Substitutions in a nanobody against an Enterocloster 4Fe-4S binding domain protein

The starting design was a nanobody of 119 residues, modelled with its three CDR loops and part of its framework against a 4Fe-4S binding domain protein from Enterocloster. All structures were computed, and each statement about binding is a prediction drawn from a modelled interface, with nothing measured.

Target sequence: MRQVGLYTEWEICTGCNACQIACKDAHDLPLGVNLLKVRCRETRENGQITVRFQPETCRQCRNAPCARACLAGALFFRADGTVGYRRELCSGCGSCRSACPFGQIYPARPQSGIYRCDGCYERRKRGEEPVCVLACPVNCLRFGARDEREEACP

Starting nanobody: QVQLVESGGGLVQAGGSLRLSCAASGYTSSIIPMGWYRQAPGKERELVAGIEIEYGKAYYADSVKGRFTISRDNAKNTVYLQMNSLKPEDTAVYYCAARLYSTDNPVYWGQGTQVTVSS

Folding the sequences together gives this model.
């Protein structure tokens, strides 16, 4: 099964947060929960400061620790290499949050369950791009197959 | 046909210990996690402990952390639940569960074993 996920051309990203806002709005996320986060990183070399912006989200891991930890079957492996979620099966146990090495799973409150990036699966089934990809004014995001040499979940 | 057979249940006084076993057989694809749920009369079934088989990472409900330990013996396709410092509120039917790798990600359940903790 090929690995798919969000690919970022970080060198082009301007840090405008349009992708983060579009994702939050499309998924009706509560205050304090963002599934895609634009991180600002400063590096200093020889007295020069470089500022870079990196949109970060769930990596849609092929051998996803979150799905492997989910005994209830709420998190499951999809045929396209993404991880699916069936809220109705979720017991609220939190095993998946403990399992994710990238901290990309958030508790849903007040109801039982979680929030996580689903790769905009329903949109992709219709042939549409994820909302974060469409929102980027400089087109630095794409969703698709990743290079096998790129990092995957442990 | 996948079979999960629980054993080790019984009656014990508060503060005591029990060890549950669950042996899996009849599967053709990999088991990904195995573990234990419990259901007390009038309550919903709840997760107690689970273990991801390949890497051995264990997960616990808050109510049992520090008292229960889940472990595995992959050679015998068996998981164990060591239950220490038992309390009357641990009284329930304990069900073994296992989820197999596949595109359907099916979950299989055992028949259950009764654990009763008297005060």
């Amino acid at each position: 099964m090929r690995q798919v996920g969000l690919y970022t051309e970080w060198e082009i990203c301007t840090g405008c947060n349009a992708c983060q806002i579009a994702c939050k709005d499309a998924h009706d996320l509560p205050l304090g929960v963002n599934l895609l986060k634009v991180r600002c990183r400063e590096t200093r070399e020889n007295g020069q400061i470089t500022v870079r912006f990196q949109p970060e989200t769930c990596r849609q891991c092929r051998n996803a620790p979150c799905a492997r930890a989910c005994l209830a079957g709420a998190l499951f492996f999809r045929a396209d290499g993404t991880v699916g979620y069936r809220r109705e099966l979720c017991s609220g146990c939190g095993s998946c949050r403990s399992a994710c090495p990238f901290g990309q799973i958030y508790p849903a409150r007040p109801q039982s369950g979680i929030y996580r990036c689903d790769g905009c699966y329903e949109r992709r089934k219709r042939g549409e791009e994820p909302v974060c990809v469409l929102a980027c004014p400089v087109n630095c995001l794409r969703f698709g197959a990743r290079d096998e040499r790129e990092e995957a979940c442990p | 046909q996948v079979q999960l057979v629980e054993s080790g249940g019984g009656l014990v006084q508060a503060g005591g210990s029990l060890r549950l076993s669950c042996a899996a057989s009849g599967y053709t694809s990999s088991i990904i996690p195995m573990g234990w749920y419990r259901q007390a009369p009038g309550k919903e079934r709840e997760l107690v402990a689970g273990i991801e088989i390949e890497y051995g990472k264990a997960y616990y409900a808050d109510s049992v952390k520090g008292r229960f330990t889940i472990s595995r013996d992959n050679a015998k396709n068996t998981v164990y639940l060591q239950m220490n410092s038992l309390k009357p509120e641990d009284t329930a039917v304990y069900y073994c569960a296992a989820r197999l790798y596949s595109t359907d990600n099916p979950v299989y359940w055992g028949q259950g074993t009764q654990v009763t903790v008297s005060s």

Numbering runs sequentially along each chain, without an antibody scheme, and residues are the nanobody's unless marked as the target's.

Target Leu71 lay among Pro33, Tyr37, Leu47 and Ala97, while Arg99 of CDR3 hydrogen bonded to the target backbone nearby. In CDR2, Glu52 and Glu54 formed salt bridges with target Arg68, and Tyr59 rested against helical parts of the target. Ile32, Tyr101 and Asn105 gathered around target Phe77, on a strand. Each mutant was made from, and compared with, the best design so far, called the template.

The first mutant combined Gly35Ala, Glu54Asp and Ala98Ser. Gly35 and Ala98 had only grazed target Leu71, whereas Glu54 had paired with target Arg68. The mutant was expected to be a much weaker binder, and it could not be placed reliably on the target. Crowding near the leucine or the shorter reach of aspartate might have contributed, but the effects could not be separated.

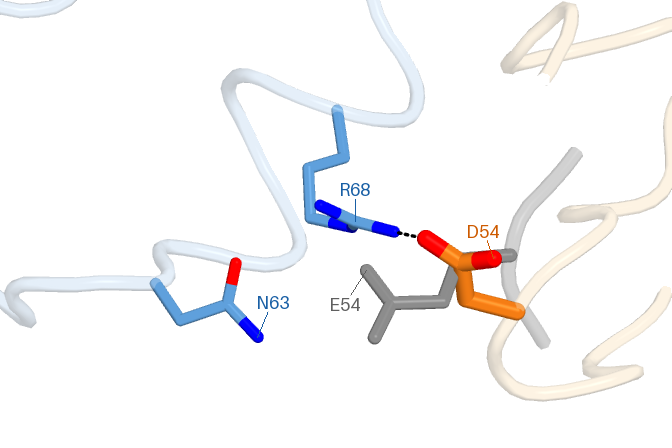
Glu54Asp is shown near target Asn63 and Arg68, with the old side chain gray, the new one orange and target residues blue. Each close-up shows one of several predicted models, with close polar atoms joined by dashes; a bond that most other predictions lack is treated as absent in the text.

Thr103Tyr and Asn105Gly were made together in CDR3. Thr103 had no lasting contact, while Asn105 lay against target Phe76 and Phe77 and hydrogen bonded to the latter's backbone. The prediction was for a much weaker binder, with no dependable binding position. Glycine removes a side chain and loosens a loop, which this particular sequence may not have tolerated.

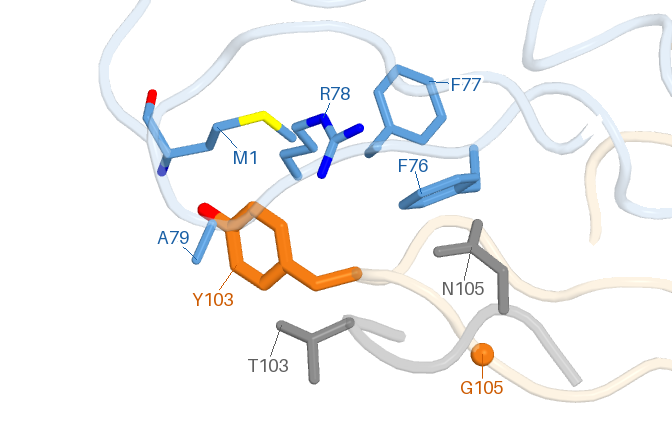
Thr103Tyr and Asn105Gly are shown with target Phe76, Phe77, Arg78 and Ala79.

The next mutant carried Pro33Gln and Arg99Met. Pro33 of CDR1 had touched target Leu71, and Arg99 had bonded to the backbone of target Ala67 and Cys70 while resting on target Gly73. It too was expected to bind far more weakly, and its placement was uncertain. Methionine's side chain cannot donate arginine's hydrogen bonds, and a polar glutamine may have been a poor neighbor for leucine.

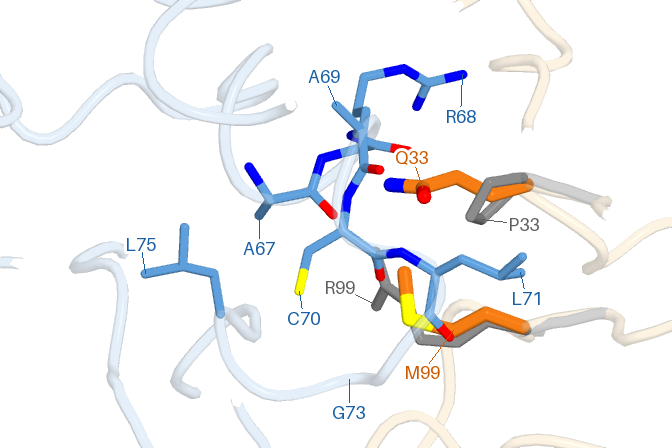
Arg99Met and Pro33Gln are laid onto the template's pose near target Ala67, Cys70 and Leu71.

Gly35Ile and Asn105Leu put hydrophobic side chains in place of the glycine bordering target Leu71 and the asparagine beside target Phe76 and Phe77. A much weaker binder was expected, and no clear complex emerged. Isoleucine may have been too large for the space, or leucine may have poorly replaced a polar amide.

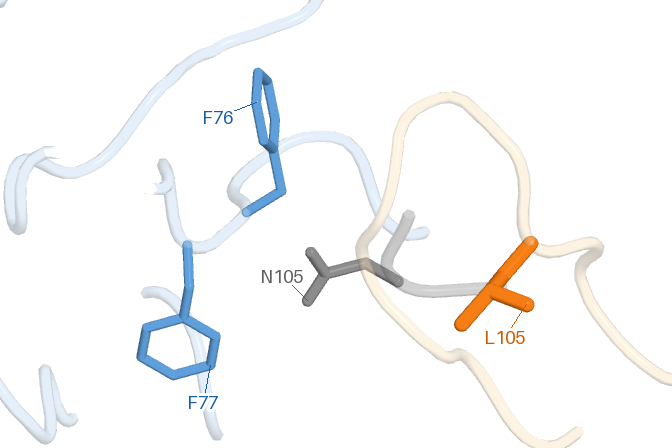
Asn105Leu is laid onto the template's pose beside target Phe76 and Phe77.

Tyr101Phe and Asn105Thr altered two residues that both touched target Phe77. This mutant was expected to be far weaker than the template as a binder. Phe101 kept that contact and reached target Arg68, and Val107 met target Ala72. However, Thr105 made no steady contact, and Ile32 left target Phe77. The new packing apparently did not repay the losses along the target strand.

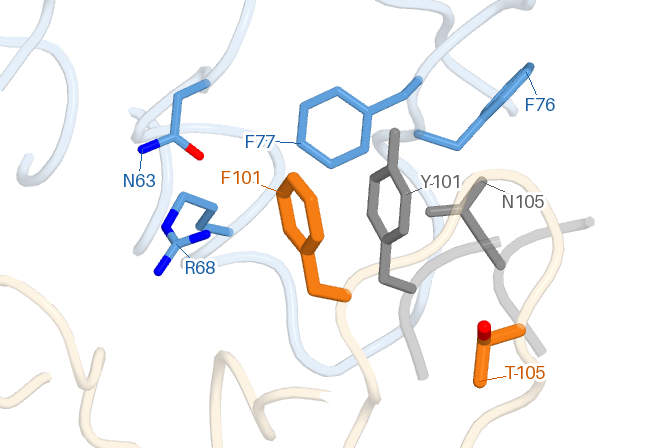
Tyr101Phe and Asn105Thr are shown with target Asn63, Arg68, Phe76 and Phe77.

Ile32Gln was paired with Lys57Val. Ile32 had spanned target Arg68 and Phe77, and Lys57 of CDR2 had hydrogen bonded to the backbone of target Ser98. Predicted binding fell sharply, leaving no trustworthy arrangement to inspect. The pair made a hydrophobic contact polar and removed a hydrogen bond donor, and either could have mattered.

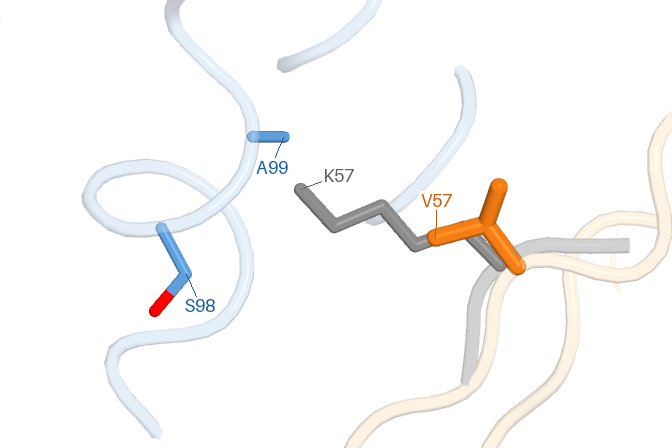
Lys57Val is laid onto the template's pose near target Ser98 and Ala99.

Arg99Trp and Asn105Asp replaced two partners of the target backbone, the arginine at target Ala67 and Cys70 and the asparagine at target Phe77. The result was expected to be a much weaker binder and had no well-defined position. A rigid indole probably could not mimic arginine, whose flexible chain presents several donors at its tip, although the new negative charge was also a possible cause.

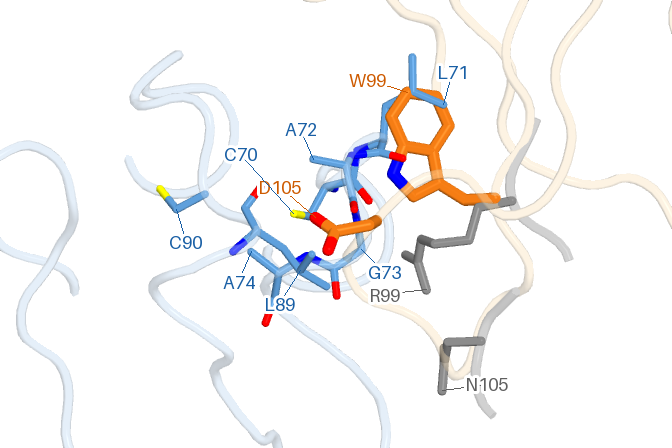
Arg99Trp and Asn105Asp are laid onto the template's pose with target Cys70, Leu71, Ala72 and Gly73.

With Ile32Val and Arg99Gln, the residue touching target Arg68 and Phe77 was shortened, as was the one bonded to target Ala67 and Cys70. Much weaker binding was again predicted, without a reliable complex. Glutamine can donate hydrogen bonds but may have lacked the reach or charge, and valine offered less surface for packing.

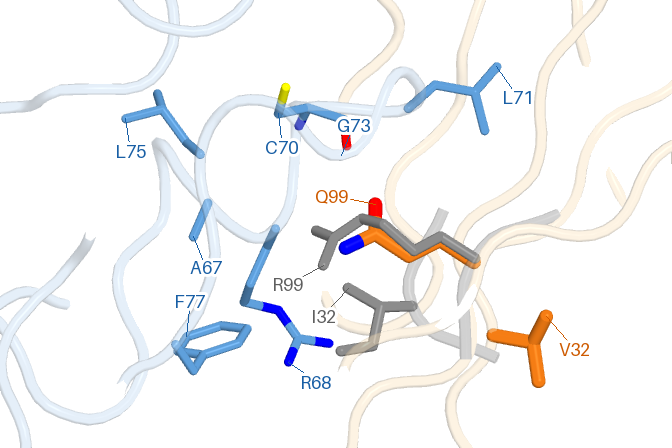
Arg99Gln and Ile32Val are laid onto the template's pose near target Ala67, Arg68, Cys70 and Phe77.

Another mutant joined Tyr59Gly, Arg99Tyr and Tyr101Trp. Tyr59 had covered target Ala69, Ser95, Ser98 and Ala99, Arg99 had held the target backbone, and Tyr101 had leaned on target Phe77. It was expected to be a far weaker binder, and its orientation remained unresolved. Removing a broad aromatic contact together with arginine's bonds was a plausible cause.

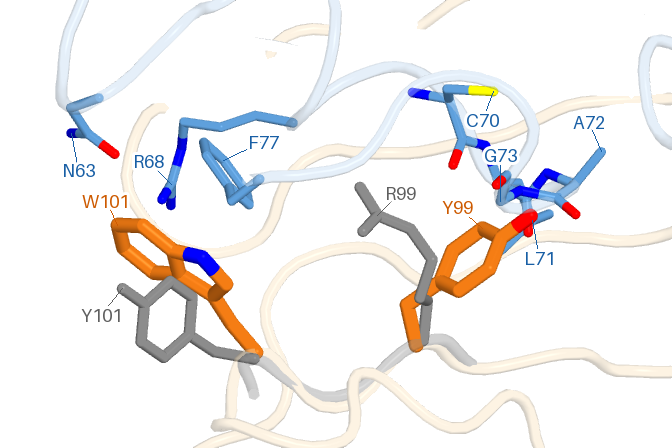
Arg99Tyr and Tyr101Trp are laid onto the template's pose with target Arg68, Cys70, Leu71 and Phe77.

Pro33Ile, Asn105Gly and Pro106Lys came next. Pro33 had rested on target Leu71 and Asn105 on target Phe76 and Phe77, while Pro106 had no steady partner. This mutant was expected to be a stronger binder and became the template, with all three substitutions carried forward. Ile33 touched target Ala69 as well as Leu71, and Val107 gained target Ala72. Gly105 only brushed the target, and Lys106 made no lasting contact. The branched isoleucine probably filled the nonpolar patch better, though exchanging a proline and adding a glycine may also have let CDR3 settle differently. Asn105, changed in several earlier losing mutants, was thus dispensable in this setting.

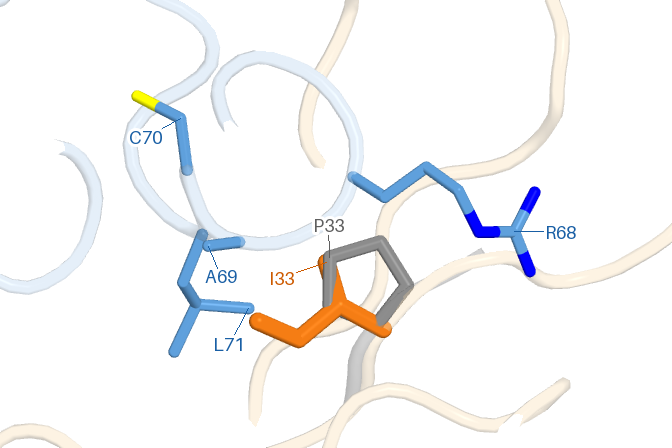
Pro33Ile is shown with target Arg68, Ala69, Cys70 and Leu71.

Ile33Val and Asp104Val were introduced into this template, in which Ile33 touched target Ala69 and Leu71 and the backbone of Asp104 bonded to target Arg86. The mutant was expected to bind about equally well and was not adopted. Val33 kept target Leu71 but lost target Ala69, and Lys57 lost its bond to target Ser98, suggesting that neither lost contact was decisive. Val104 retained its hydrogen bond, as a main-chain bond needs no particular side chain.

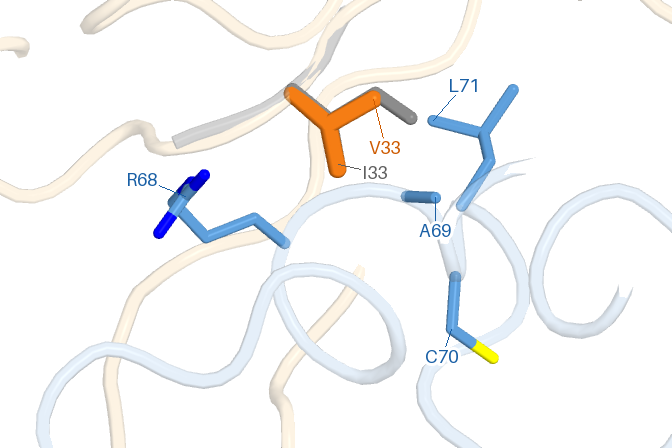
Ile33Val is shown with target Arg68, Ala69, Cys70 and Leu71.

Tyr59Leu, Arg99Lys and Ser102Val followed. Tyr59 lay on the target helices, and Ser102 skimmed target Phe77. Arg99 now bonded to the backbone of target Ala67, Cys70 and Leu75 and lay against target Leu71 and Gly73. A much weaker binder was predicted, with no convincing placement. Lysine preserved the charge but perhaps could not bridge the same backbone groups as a flat guanidinium. Loss of the tyrosine ring could equally have contributed.

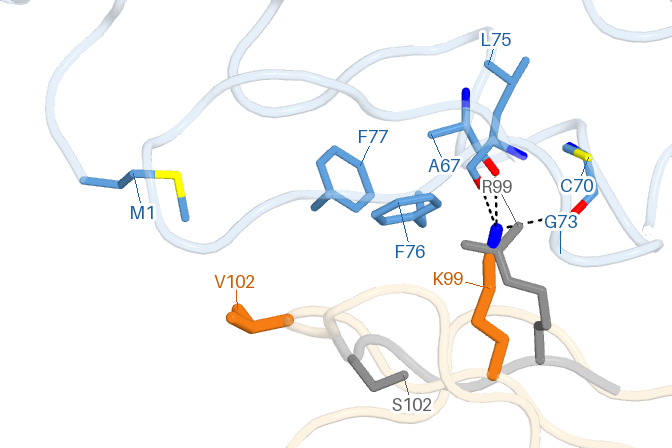
Arg99Lys and Ser102Val are shown with target Ala67, Cys70, Leu75 and Phe77.

Glu52Asp was then combined with Thr103Tyr. Glu52 had both packed and formed a salt bridge with target Arg68, and Thr103 in this template touched target Ala79. The pair was expected to give a stronger binder, and both substitutions entered the template. Asp52 kept the salt bridge without the packing, while Tyr103 spread across target Phe77, Arg78 and Ala79. Tyr55 gained packing on target Arg68 as Glu54 lost it. Glu54 also lost a bond to target Asn63, and Tyr59 left target Ser98. The larger ring's coverage of the target strand was a likely benefit, although it was not tested alone. Thr103Tyr had fared badly with Asn105Gly in the starting design, so its value seemed to depend on the surrounding sequence.

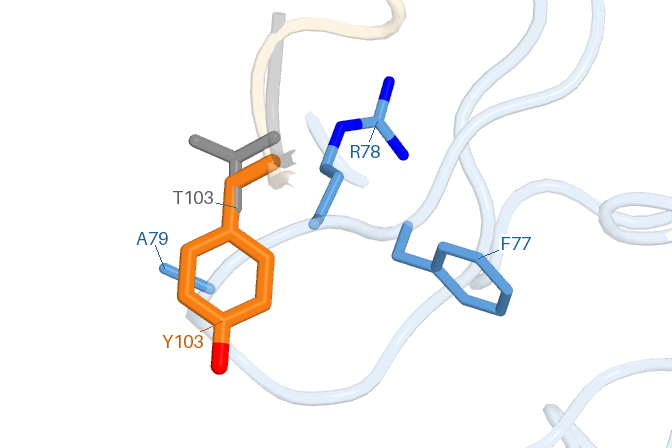
Thr103Tyr is shown with target Phe77, Arg78 and Ala79.

Arg99Ser and Tyr103Asp put small polar residues in place of the arginine on the target backbone and the tyrosine across target Phe77, Arg78 and Ala79. This was expected to be a much weaker binder. Ser99 scarcely reached target Cys70, Asp103 had no steady contact, and Lys57 lost its bond to target Ser98. Both replacements were probably too short to do their predecessors' work.

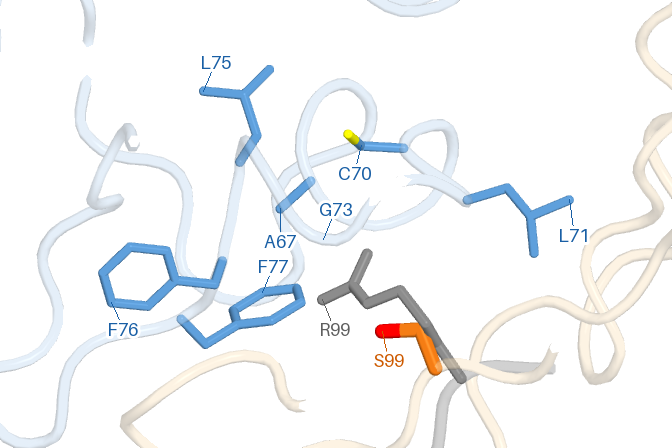
Arg99Ser is shown with target Ala67, Cys70, Leu71, Gly73 and Leu75.

Glu54Ser and Ser102Pro changed a salt bridge partner of target Arg68 and a residue lightly touching target Phe77. Binding was predicted to be far weaker. Ser54 hardly met the arginine, and Pro102 had no lasting partner. Tyr103 also lost target Arg78 and Ala79, and Ile32 lost target Phe77. Besides the missing charge pair, proline's restricted backbone may have pulled the neighboring tyrosine out of place.

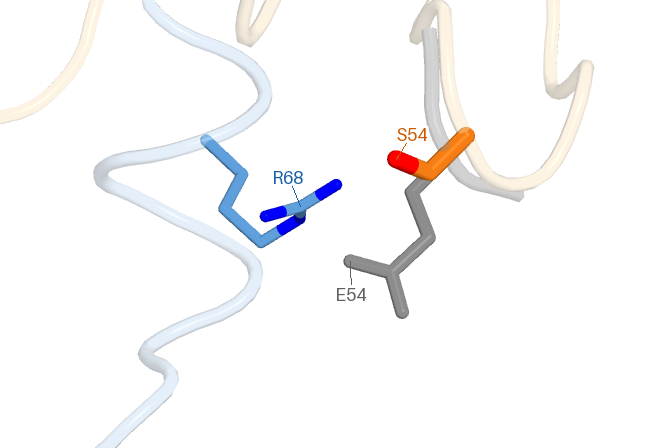
Glu54Ser is shown with target Arg68.

Met34Leu, Lys57Val and Tyr101Trp were made together. Met34 had grazed target Leu71, Lys57 had bonded to the backbone of target Ser98, and Tyr101 had lain on target Phe77. The expectation was a much weaker binder. Leu34 and Trp101 kept similar contacts, but Val57 made no steady one, and Tyr37 lost both its packing and its backbone bond at target Ala72. Since the Lys57 bond had earlier disappeared at little cost, a wider shift in fit seemed likelier than that loss alone.

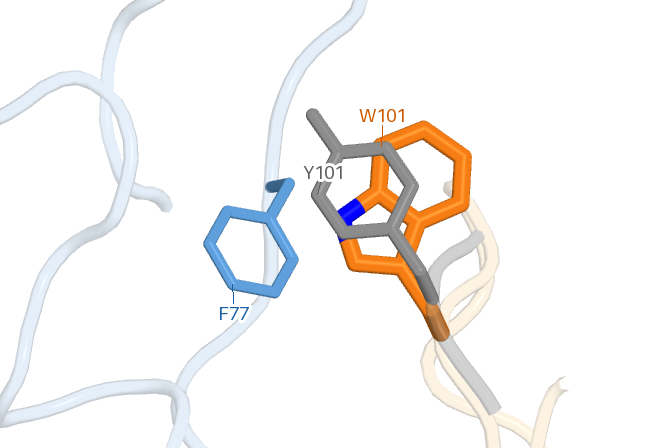
Tyr101Trp is shown with target Phe77.

Ala97Gly and Leu100Pro both fell in CDR3, where Ala97 had pressed on target Leu71 and Leu100 had no steady contact. The mutant was expected to be a stronger binder, and both substitutions were kept. Gly97 only brushed target Leu71, and Pro100 had no lasting partner. Tyr37 exchanged its bond to target Ala72 for a hydrogen bond and packing with target Ser91, while Leu47 and Arg99 ceased to pack against target Leu71. These contacts did not readily explain the gain. Proline may have stiffened the loop in a suitable shape.

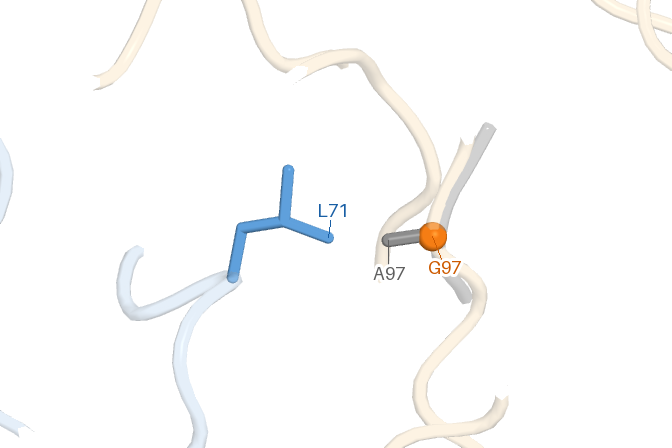
Ala97Gly is shown with target Leu71.

This mutant was the best design overall and was expected to be a much stronger binder than the starting nanobody, with a confidently modelled interface. It carried Pro33Ile, Glu52Asp, Ala97Gly, Leu100Pro, Thr103Tyr, Asn105Gly and Pro106Lys.

Final nanobody: QVQLVESGGGLVQAGGSLRLSCAASGYTSSIIIMGWYRQAPGKERELVAGIDIEYGKAYYADSVKGRFTISRDNAKNTVYLQMNSLKPEDTAVYYCGARPYSYDGKVYWGQGTQVTVSS

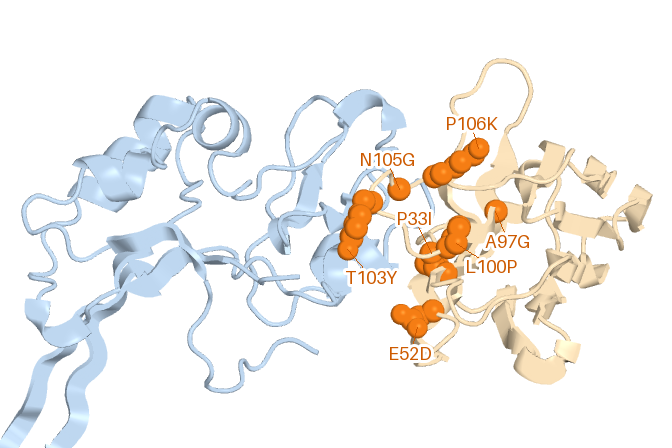
The final complex is shown with the target pale blue, the nanobody pale orange and side chains differing from the start as orange spheres.

Because substitutions always came in groups, the preferences at single positions remained inferences. The predictions most consistently favored arginine at nanobody position 99, donating hydrogen bonds to the backbone of target Ala67 and Cys70. Every mutant that replaced it, even with lysine, was expected to bind much more weakly. Around target Leu71 they favored a branched hydrophobic residue, isoleucine or valine, at position 33, with Tyr37 alongside. Target Arg68 was best met by acids at positions 52 and 54, and the strand around target Phe77 by Ile32 and tyrosines at 101 and 103, while Tyr59 covered the target helices.

The predictions disfavored combinations that put polar residues at 32 or 33, stripped the ring from 59 or 103, shortened the acid at 54 or enlarged Gly35. Glycine and proline in CDR3 depended on place and context. The favored loop had glycines at 97 and 105 and proline at 100, whereas proline at 102, beside the tyrosine covering the target strand, appeared best avoided.